Student: The site I'm studying features a loop arginine that a nanobody's CDR3 meets through both backbone and side chains. The target is a DUF433 domain-containing protein from Bryobacterales.

Target sequence: MASEHVEQREGVYYLPGTRVSLDSIVYAFREGCSPESIREDFEGLTLARVYGAIAFYLDHQADIDAYLAQRKERWAELERQGTSASPDLQARLERARGSVPFPR

Starting nanobody: QVQLQESGGGLVQPGGSLRLSCAASGFRFSWHQMSWVRQAPEKGLEWVSTINNVEGSRYYKDSVKGRFTVSRDNAKNTLYLQMNSLKPEDAAQYYCAREDMTREDYTDIDFDLRGQGTQVTVSS

Here is the predicted structure of the unmutated complex.
């Protein structure tokens, strides 16, 4: 399922060009969080992108609800098997560092 | 006030165990992927482990796989690192860090929040 508001990578929906999952936005929306409140935790997102992700969810609600349920079950199975979810991501994380001092 | 506060460090002998905790406040902890990083004296920050906030995937630096376990309790806004079979090279100041999820660049993980750290010392 394709949209300008989401992209799919390795079977997971994300806001395009980010690592913010559609899952995070949808669960926050279900808890009653406003798009403005959601954006406050993701300073690099625009409000339009948050609203776009929510609109996408509402237009495909049954499919996305099923997708979210399947991800929880799929992850539990992968953990029992000891399978790495993303070897490429694992390698990239090993090279990563956090070094920027936090401003006041 | 948005903050992270680590605890649980200490002095342990080689082969020993420690459990680190990180208490988060002032933000929606369950919405963020979280990491443990460490820094030995006169060295740069070293990534140790990461746990995803949605499906709970866990990632580890190769040198700690099988010895360290990262976990989180979203209801308590707390991140954990269980460290077993500790080695002298694990001695460091350990920090929990919140990742900036708005970027896709995996070659440099940006952290936008970290705590003061907790010291782990391993000596015989």

Tutor: That is the target's Arg19, numbering each chain sequentially rather than by an antibody scheme. CDR1 lies against target Asp41 and Phe42, while CDR2 and the framework reach target Leu93. All structures and binding changes here are computed, not measured in a lab.

Student: Is the first trial, D100S with Y106D in CDR3, a gain or a loss for binding?

Tutor: Seemingly neither; the prediction is a wash. Binder Tyr106 rests against target Arg92, which aspartate only grazes. Binder Ser100 gains a backbone hydrogen bond to target Arg19 while binder Arg103 loses its own, so the changes may cancel. The start remains the current lead.

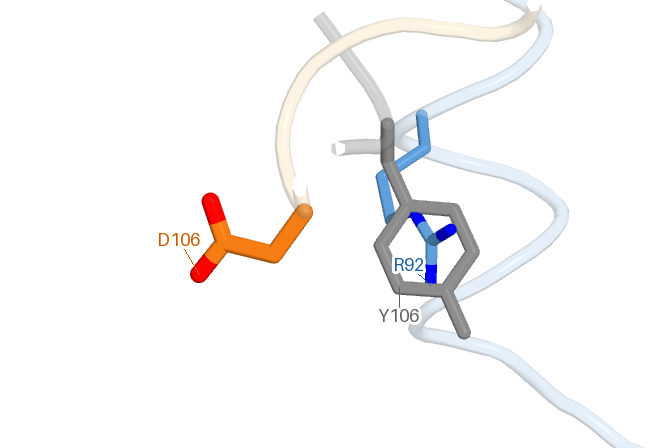
Y106D near target Arg92, with the old binder laid onto the new pose, the old side chain gray, the new one orange and the target blue. Each close-up shows one of several predicted models, with close polar atoms joined by dashes; the text follows the consensus of the predictions, so the two can differ.

Student: Does R28Y with E55D improve or worsen binding?

Tutor: Neither; the model looks neutral, and the pair is dropped. In CDR1, Tyr28 keeps the backbone hydrogen bond to target Asp41 and adds contact with target Cys33. In CDR2, the shorter Asp55 loses the salt bridge to target Arg71, perhaps offset by a new one between binder Lys61 and target Glu94.

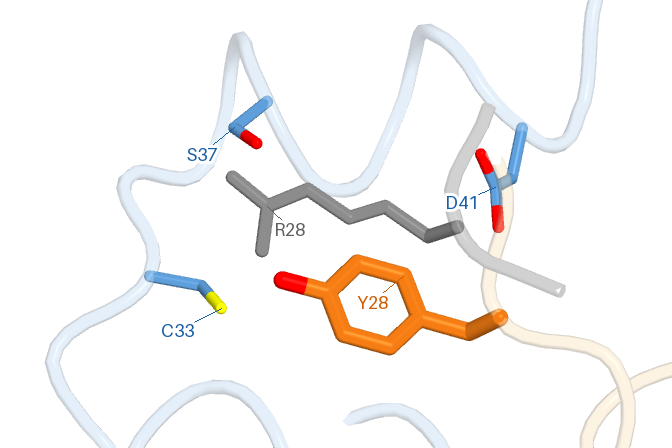
R28Y with target Cys33, Ser37 and Asp41.

Student: Is Q33D in CDR1 bad news for binding?

Tutor: No, good news: predicted binding rises, making this the current lead. Both glutamine and aspartate only brush target Arg19, though a negative charge plausibly suits that neighbour. Elsewhere, binder Trp47 gains packing and binder Glu99 a salt bridge, both with target Arg97.

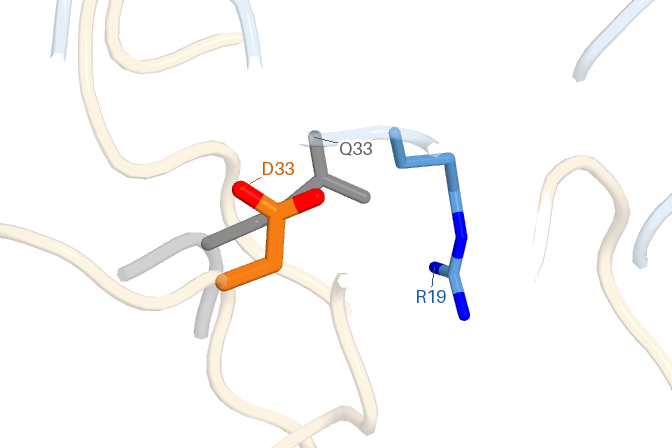
Q33D beside target Arg19.

Student: Does the R58Y variant bind more tightly than the current lead?

Tutor: No, about as tightly in the model, so it is not kept. In the current lead, this CDR2 arginine merely skims target Ala85, and tyrosine does likewise at target Gly82, Thr83 and Ser84. The ring apparently finds little to hold.

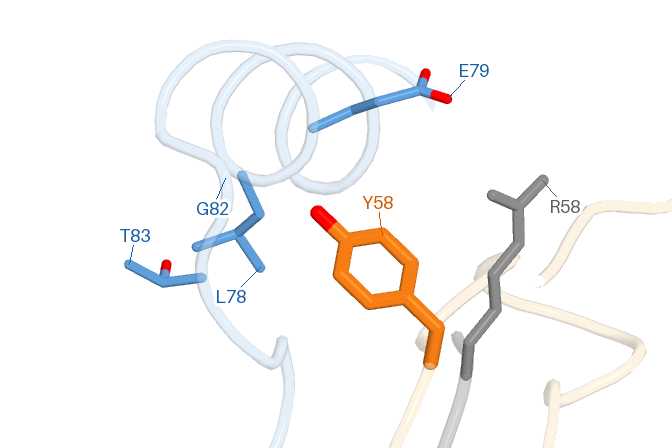
R58Y with target Leu78, Glu79, Gly82 and Thr83.

Student: R103S in CDR3: good idea or bad idea for binding?

Tutor: Bad idea; predicted binding drops, so arginine stays. Either residue makes a backbone hydrogen bond to target Arg19, so the local contacts don't explain it. Farther off, binder Leu45 and Ile109 lose contact with target Val100.

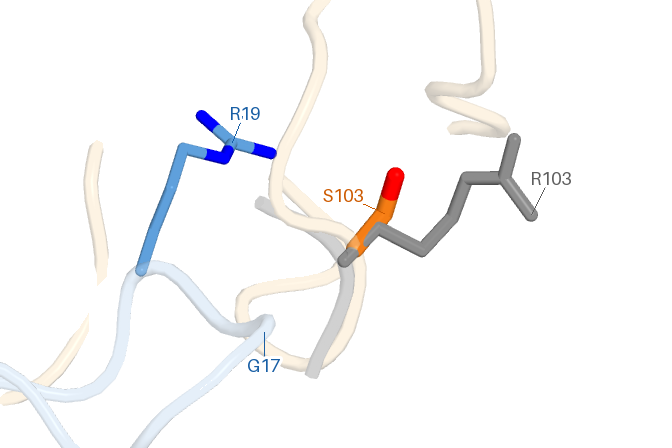
R103S with target Gly17 and Arg19.

Student: Would you call D110S, also in CDR3, a gain or a loss?

Tutor: A wash, by the prediction, and it is set aside. Binder Asp110 forms salt bridges with target Arg19 and Arg97, whereas serine has no lasting contact. Exposed salt bridges can be worth little, since water also satisfies charges.

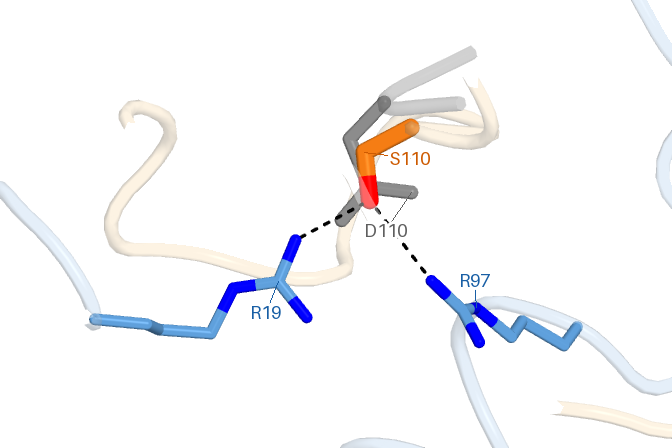
D110S with target Arg19 and Arg97.

Student: Can you tell me whether Y106R improves or worsens binding?

Tutor: It worsens predicted binding, so tyrosine stays. Binder Tyr106 now lies against target Arg19, Leu89, Leu93 and Arg97. Arginine makes a backbone hydrogen bond to that Arg97, but gives up the leucines and brings positive charge close to target Arg19. Both probably cost it.

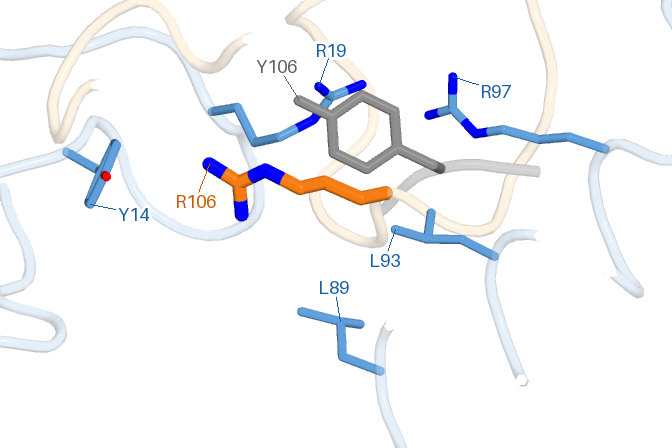
Y106R among target Tyr14, Arg19, Leu89, Leu93 and Arg97.

Student: Is R58T with Y59S, in CDR2, bad news?

Tutor: No, computed binding rises, and both substitutions join the current lead. Where arginine hardly engaged, binder Thr58 meets target Thr83 and bonds backbone to backbone with target Ser84. Binder Ser59 retains tyrosine's contacts with target Leu89, Gln90 and Leu93, loses Ala85, and adds a hydrogen bond to that glutamine. Smaller side chains may let the backbones approach, but neither substitution can take sole credit.

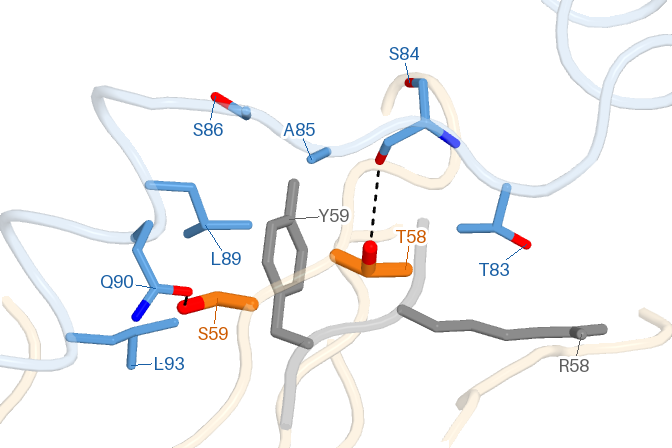
R58T and Y59S with target Thr83 through Ser86, Leu89, Gln90 and Leu93.

Student: Does the variant with N53D and Y106F bind more tightly than that?

Tutor: No, far less tightly in the prediction, and it is discarded. The pose shifts. In CDR2, Asn53 lightly touches target Ser21, Ser24 and Trp75, while aspartate finds no stable partner. Binder Phe106, lacking tyrosine's hydroxyl, keeps target Arg19 and Leu93 but loses Leu89, Arg92 and Arg97. Either substitution could be responsible.

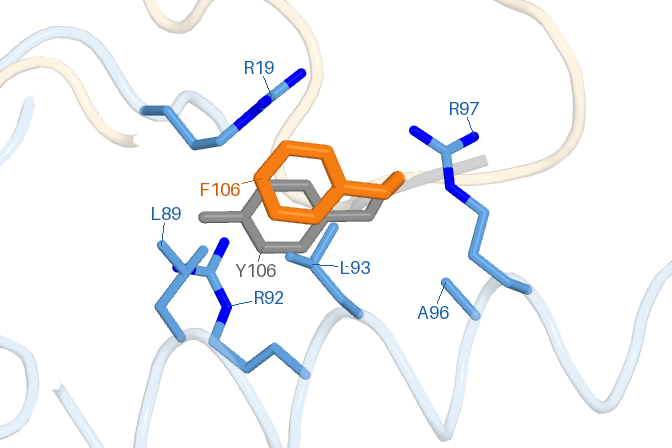
Y106F with target Arg19, Leu89, Arg92, Leu93, Ala96 and Arg97.

Student: I51T with Y106F: good idea or bad?

Tutor: Bad; predicted binding drops steeply, and the current lead stands. The variant cannot be placed reliably, so its contacts are unknown. Ile51 in CDR2 has no persistent target contact and may support the fold. Binder Tyr106's hydroxyl is a suspect common to this trial and the previous one, but neither isolates it.

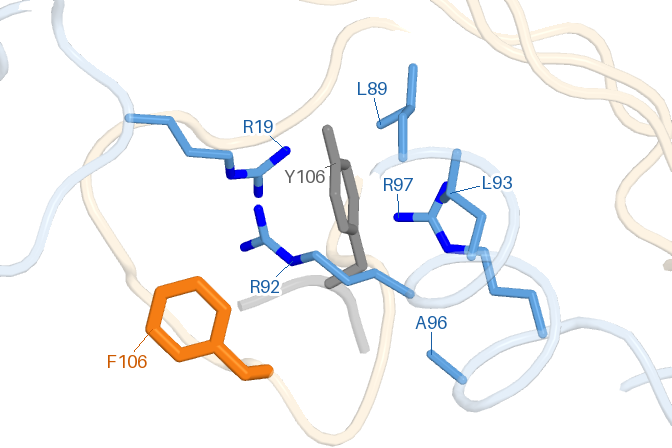
Y106F, with the variant laid onto the earlier design's pose, near target Arg19, Leu89, Arg92, Leu93 and Arg97.

Student: Is W31L in CDR1 a gain or a loss?

Tutor: A predicted gain, and it becomes the current lead. Leucine keeps tryptophan's contacts with target Ser24, Ile38, Asp41 and Phe42, giving up Ala28. Hydrogen bonds appear from binder His32 to target Asp41 and from binder Asn53 to target Ser24. A smaller hydrophobic side chain may cover the patch while letting its neighbours settle.

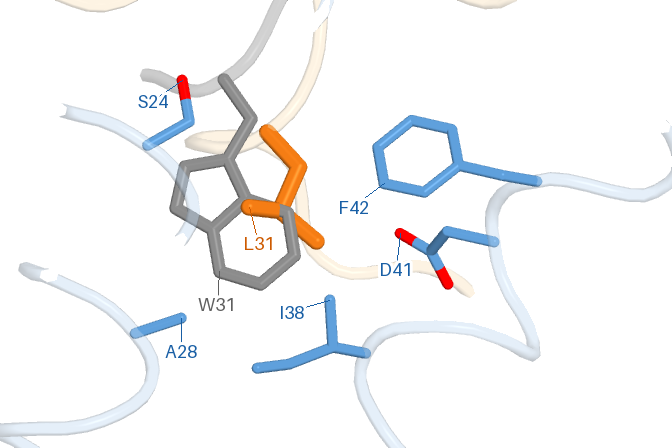
W31L with target Ser24, Ala28, Ile38, Asp41 and Phe42.

Student: Does N53H improve or worsen binding?

Tutor: It worsens it in the model, so asparagine stays. Histidine keeps the hydrogen bond to target Ser24 and adds one to target Ser21. However, binder Leu31 loses target Ile38, and binder His32 loses its bond to target Asp41. The larger ring may push its neighbours out of place.

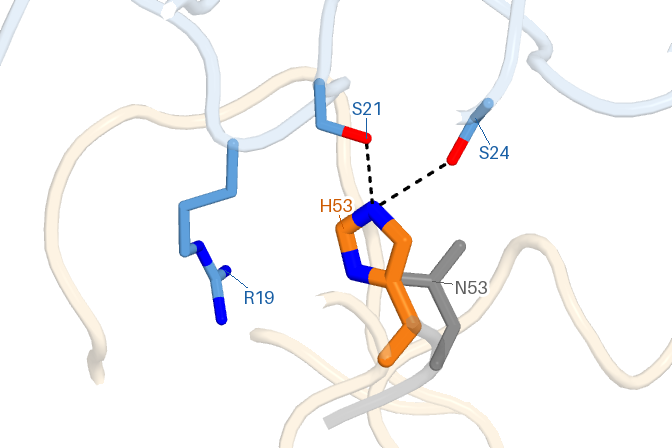
N53H with target Arg19, Ser21 and Ser24.

Student: Is R28S with S57R bad news?

Tutor: Yes, predicted binding suffers, and neither is kept. Binder Ser28 hydrogen bonds to target Asp41 but lacks arginine's contact with target Cys33. In CDR2, position 57 trades target Trp75 for Ser84 and Ser86. Binder Leu31 and His32 also lose contacts, so a loosened CDR1 may contribute.

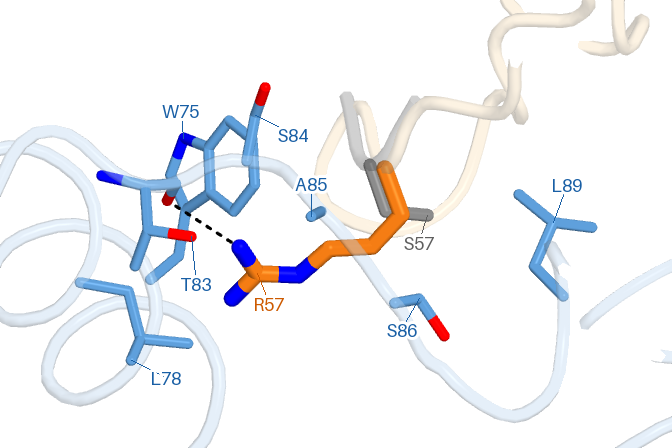
S57R with target Trp75, Leu78, Thr83 through Ser86, and Leu89.

Student: Does E55S with I109P bind more tightly than the current lead?

Tutor: No, it is modelled as binding far less tightly, and is dropped. Binder Ser55 still touches target Trp75 but loses glutamate's backbone hydrogen bond there and its salt bridge to target Arg71. In CDR3, position 109 moves from target Arg97 to Phe102, and proline may distort the loop. That salt bridge also disappears in the neutral trial containing E55D, so its loss may not be the whole explanation.

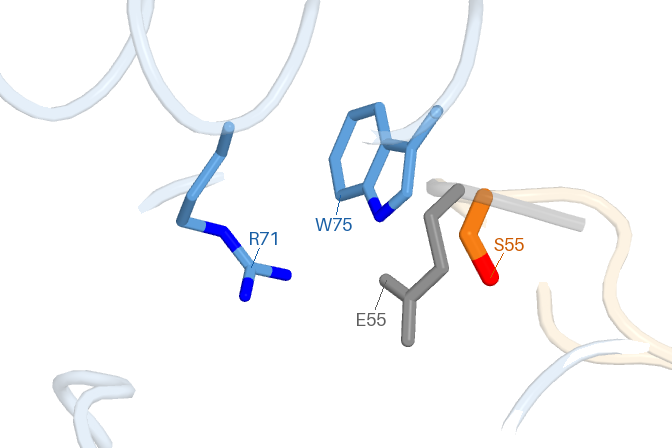
E55S with target Arg71 and Trp75.

Student: F111S in CDR3: good idea or bad?

Tutor: Neither, really. Predicted binding holds steady, and the current lead is unchanged. In this background, neither phenylalanine nor serine keeps a consistent hold on the target, which may be why the ring is dispensable.

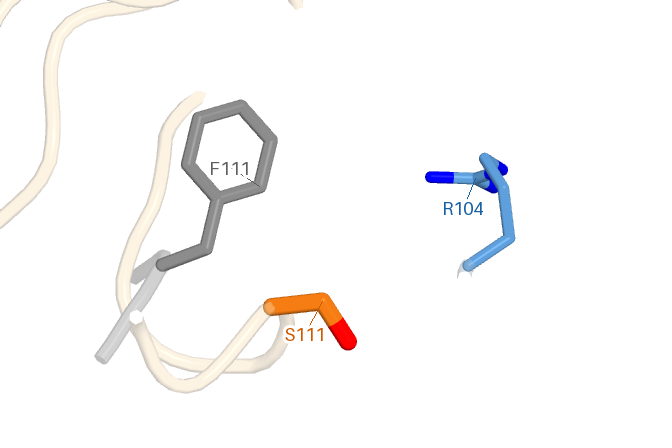
F111S with target Arg104.

Student: Is H32Y with R103Q a gain or a loss?

Tutor: A large predicted loss, so neither carries forward. Binder His32 nestles against target Asp41 and Phe42 and hydrogen bonds to the aspartate, whereas tyrosine only bonds to its backbone. Binder Gln103 preserves the backbone bond to target Arg19. Tyrosine may be too bulky, though R103S suggests that losing the arginine could matter too.

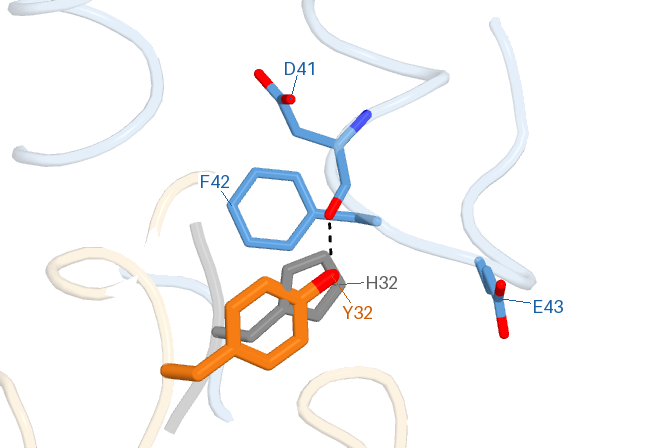
H32Y with target Asp41, Phe42 and Glu43.

Student: Does L31R with Y106V improve or worsen binding?

Tutor: It greatly worsens predicted binding, and is rejected. No trustworthy pose emerges, so I can only infer from the old contacts. Arginine would put a charge where binder Leu31 meets target Ile38 and Phe42, and valine probably cannot span target Arg19 and Leu93 as tyrosine does.

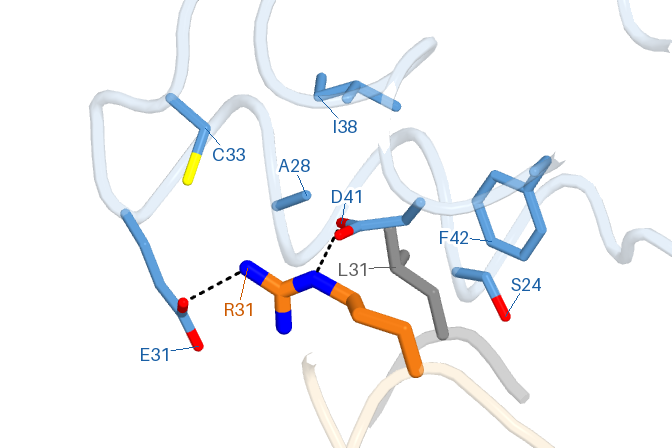
L31R with target Ser24, Ala28, Glu31, Cys33, Ile38, Asp41 and Phe42.

Student: Which design is best overall?

Tutor: The one carrying W31L, Q33D, R58T and Y59S. It is predicted to bind far better than the start, with a confidently modelled interface.

Its sequence: QVQLQESGGGLVQPGGSLRLSCAASGFRFSLHDMSWVRQAPEKGLEWVSTINNVEGSTSYKDSVKGRFTVSRDNAKNTLYLQMNSLKPEDAAQYYCAREDMTREDYTDIDFDLRGQGTQVTVSS

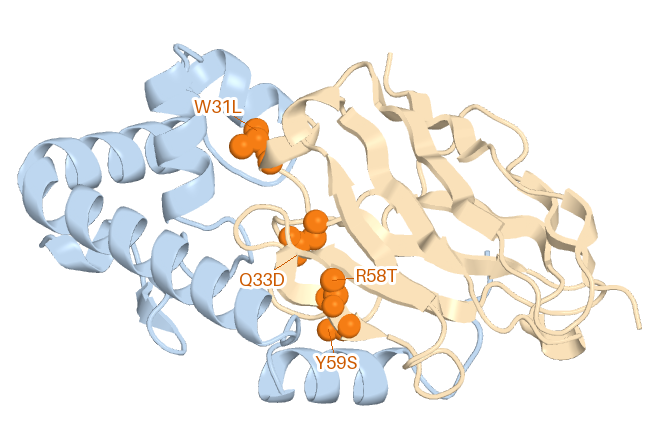
The whole final complex, with the target pale blue, the binder pale orange and side chains that differ from the start as orange spheres.

Student: What does this target want from a binder?

Tutor: Around target Arg19 and Arg97, the predictions favor acidic partners, binder Asp33 and Glu99, although binder Asp110 is dispensable. Binder Met101 pairs with the backbone of target Arg19 and Val20, and tyrosine at binder position 106 bridges from that arginine to target Leu89 and Leu93.

Against target Ile38, Asp41 and Phe42, they favor a compact hydrophobic residue, binder Leu31, beside a hydrogen-bonding His32. In CDR2 they favor small polar side chains: Asn53 for target Ser24, and Thr58 with Ser59 for target Ser84 and Gln90. Binder Glu55 supplies a charge partner for target Arg71.

In the binder, they argue against arginine at 106, histidine at 53 and serine at 103. Charge at 31 or 53, bulk at 32 or 57, proline at 109 and removal of Tyr106's hydroxyl also look risky, though that evidence comes only from paired substitutions.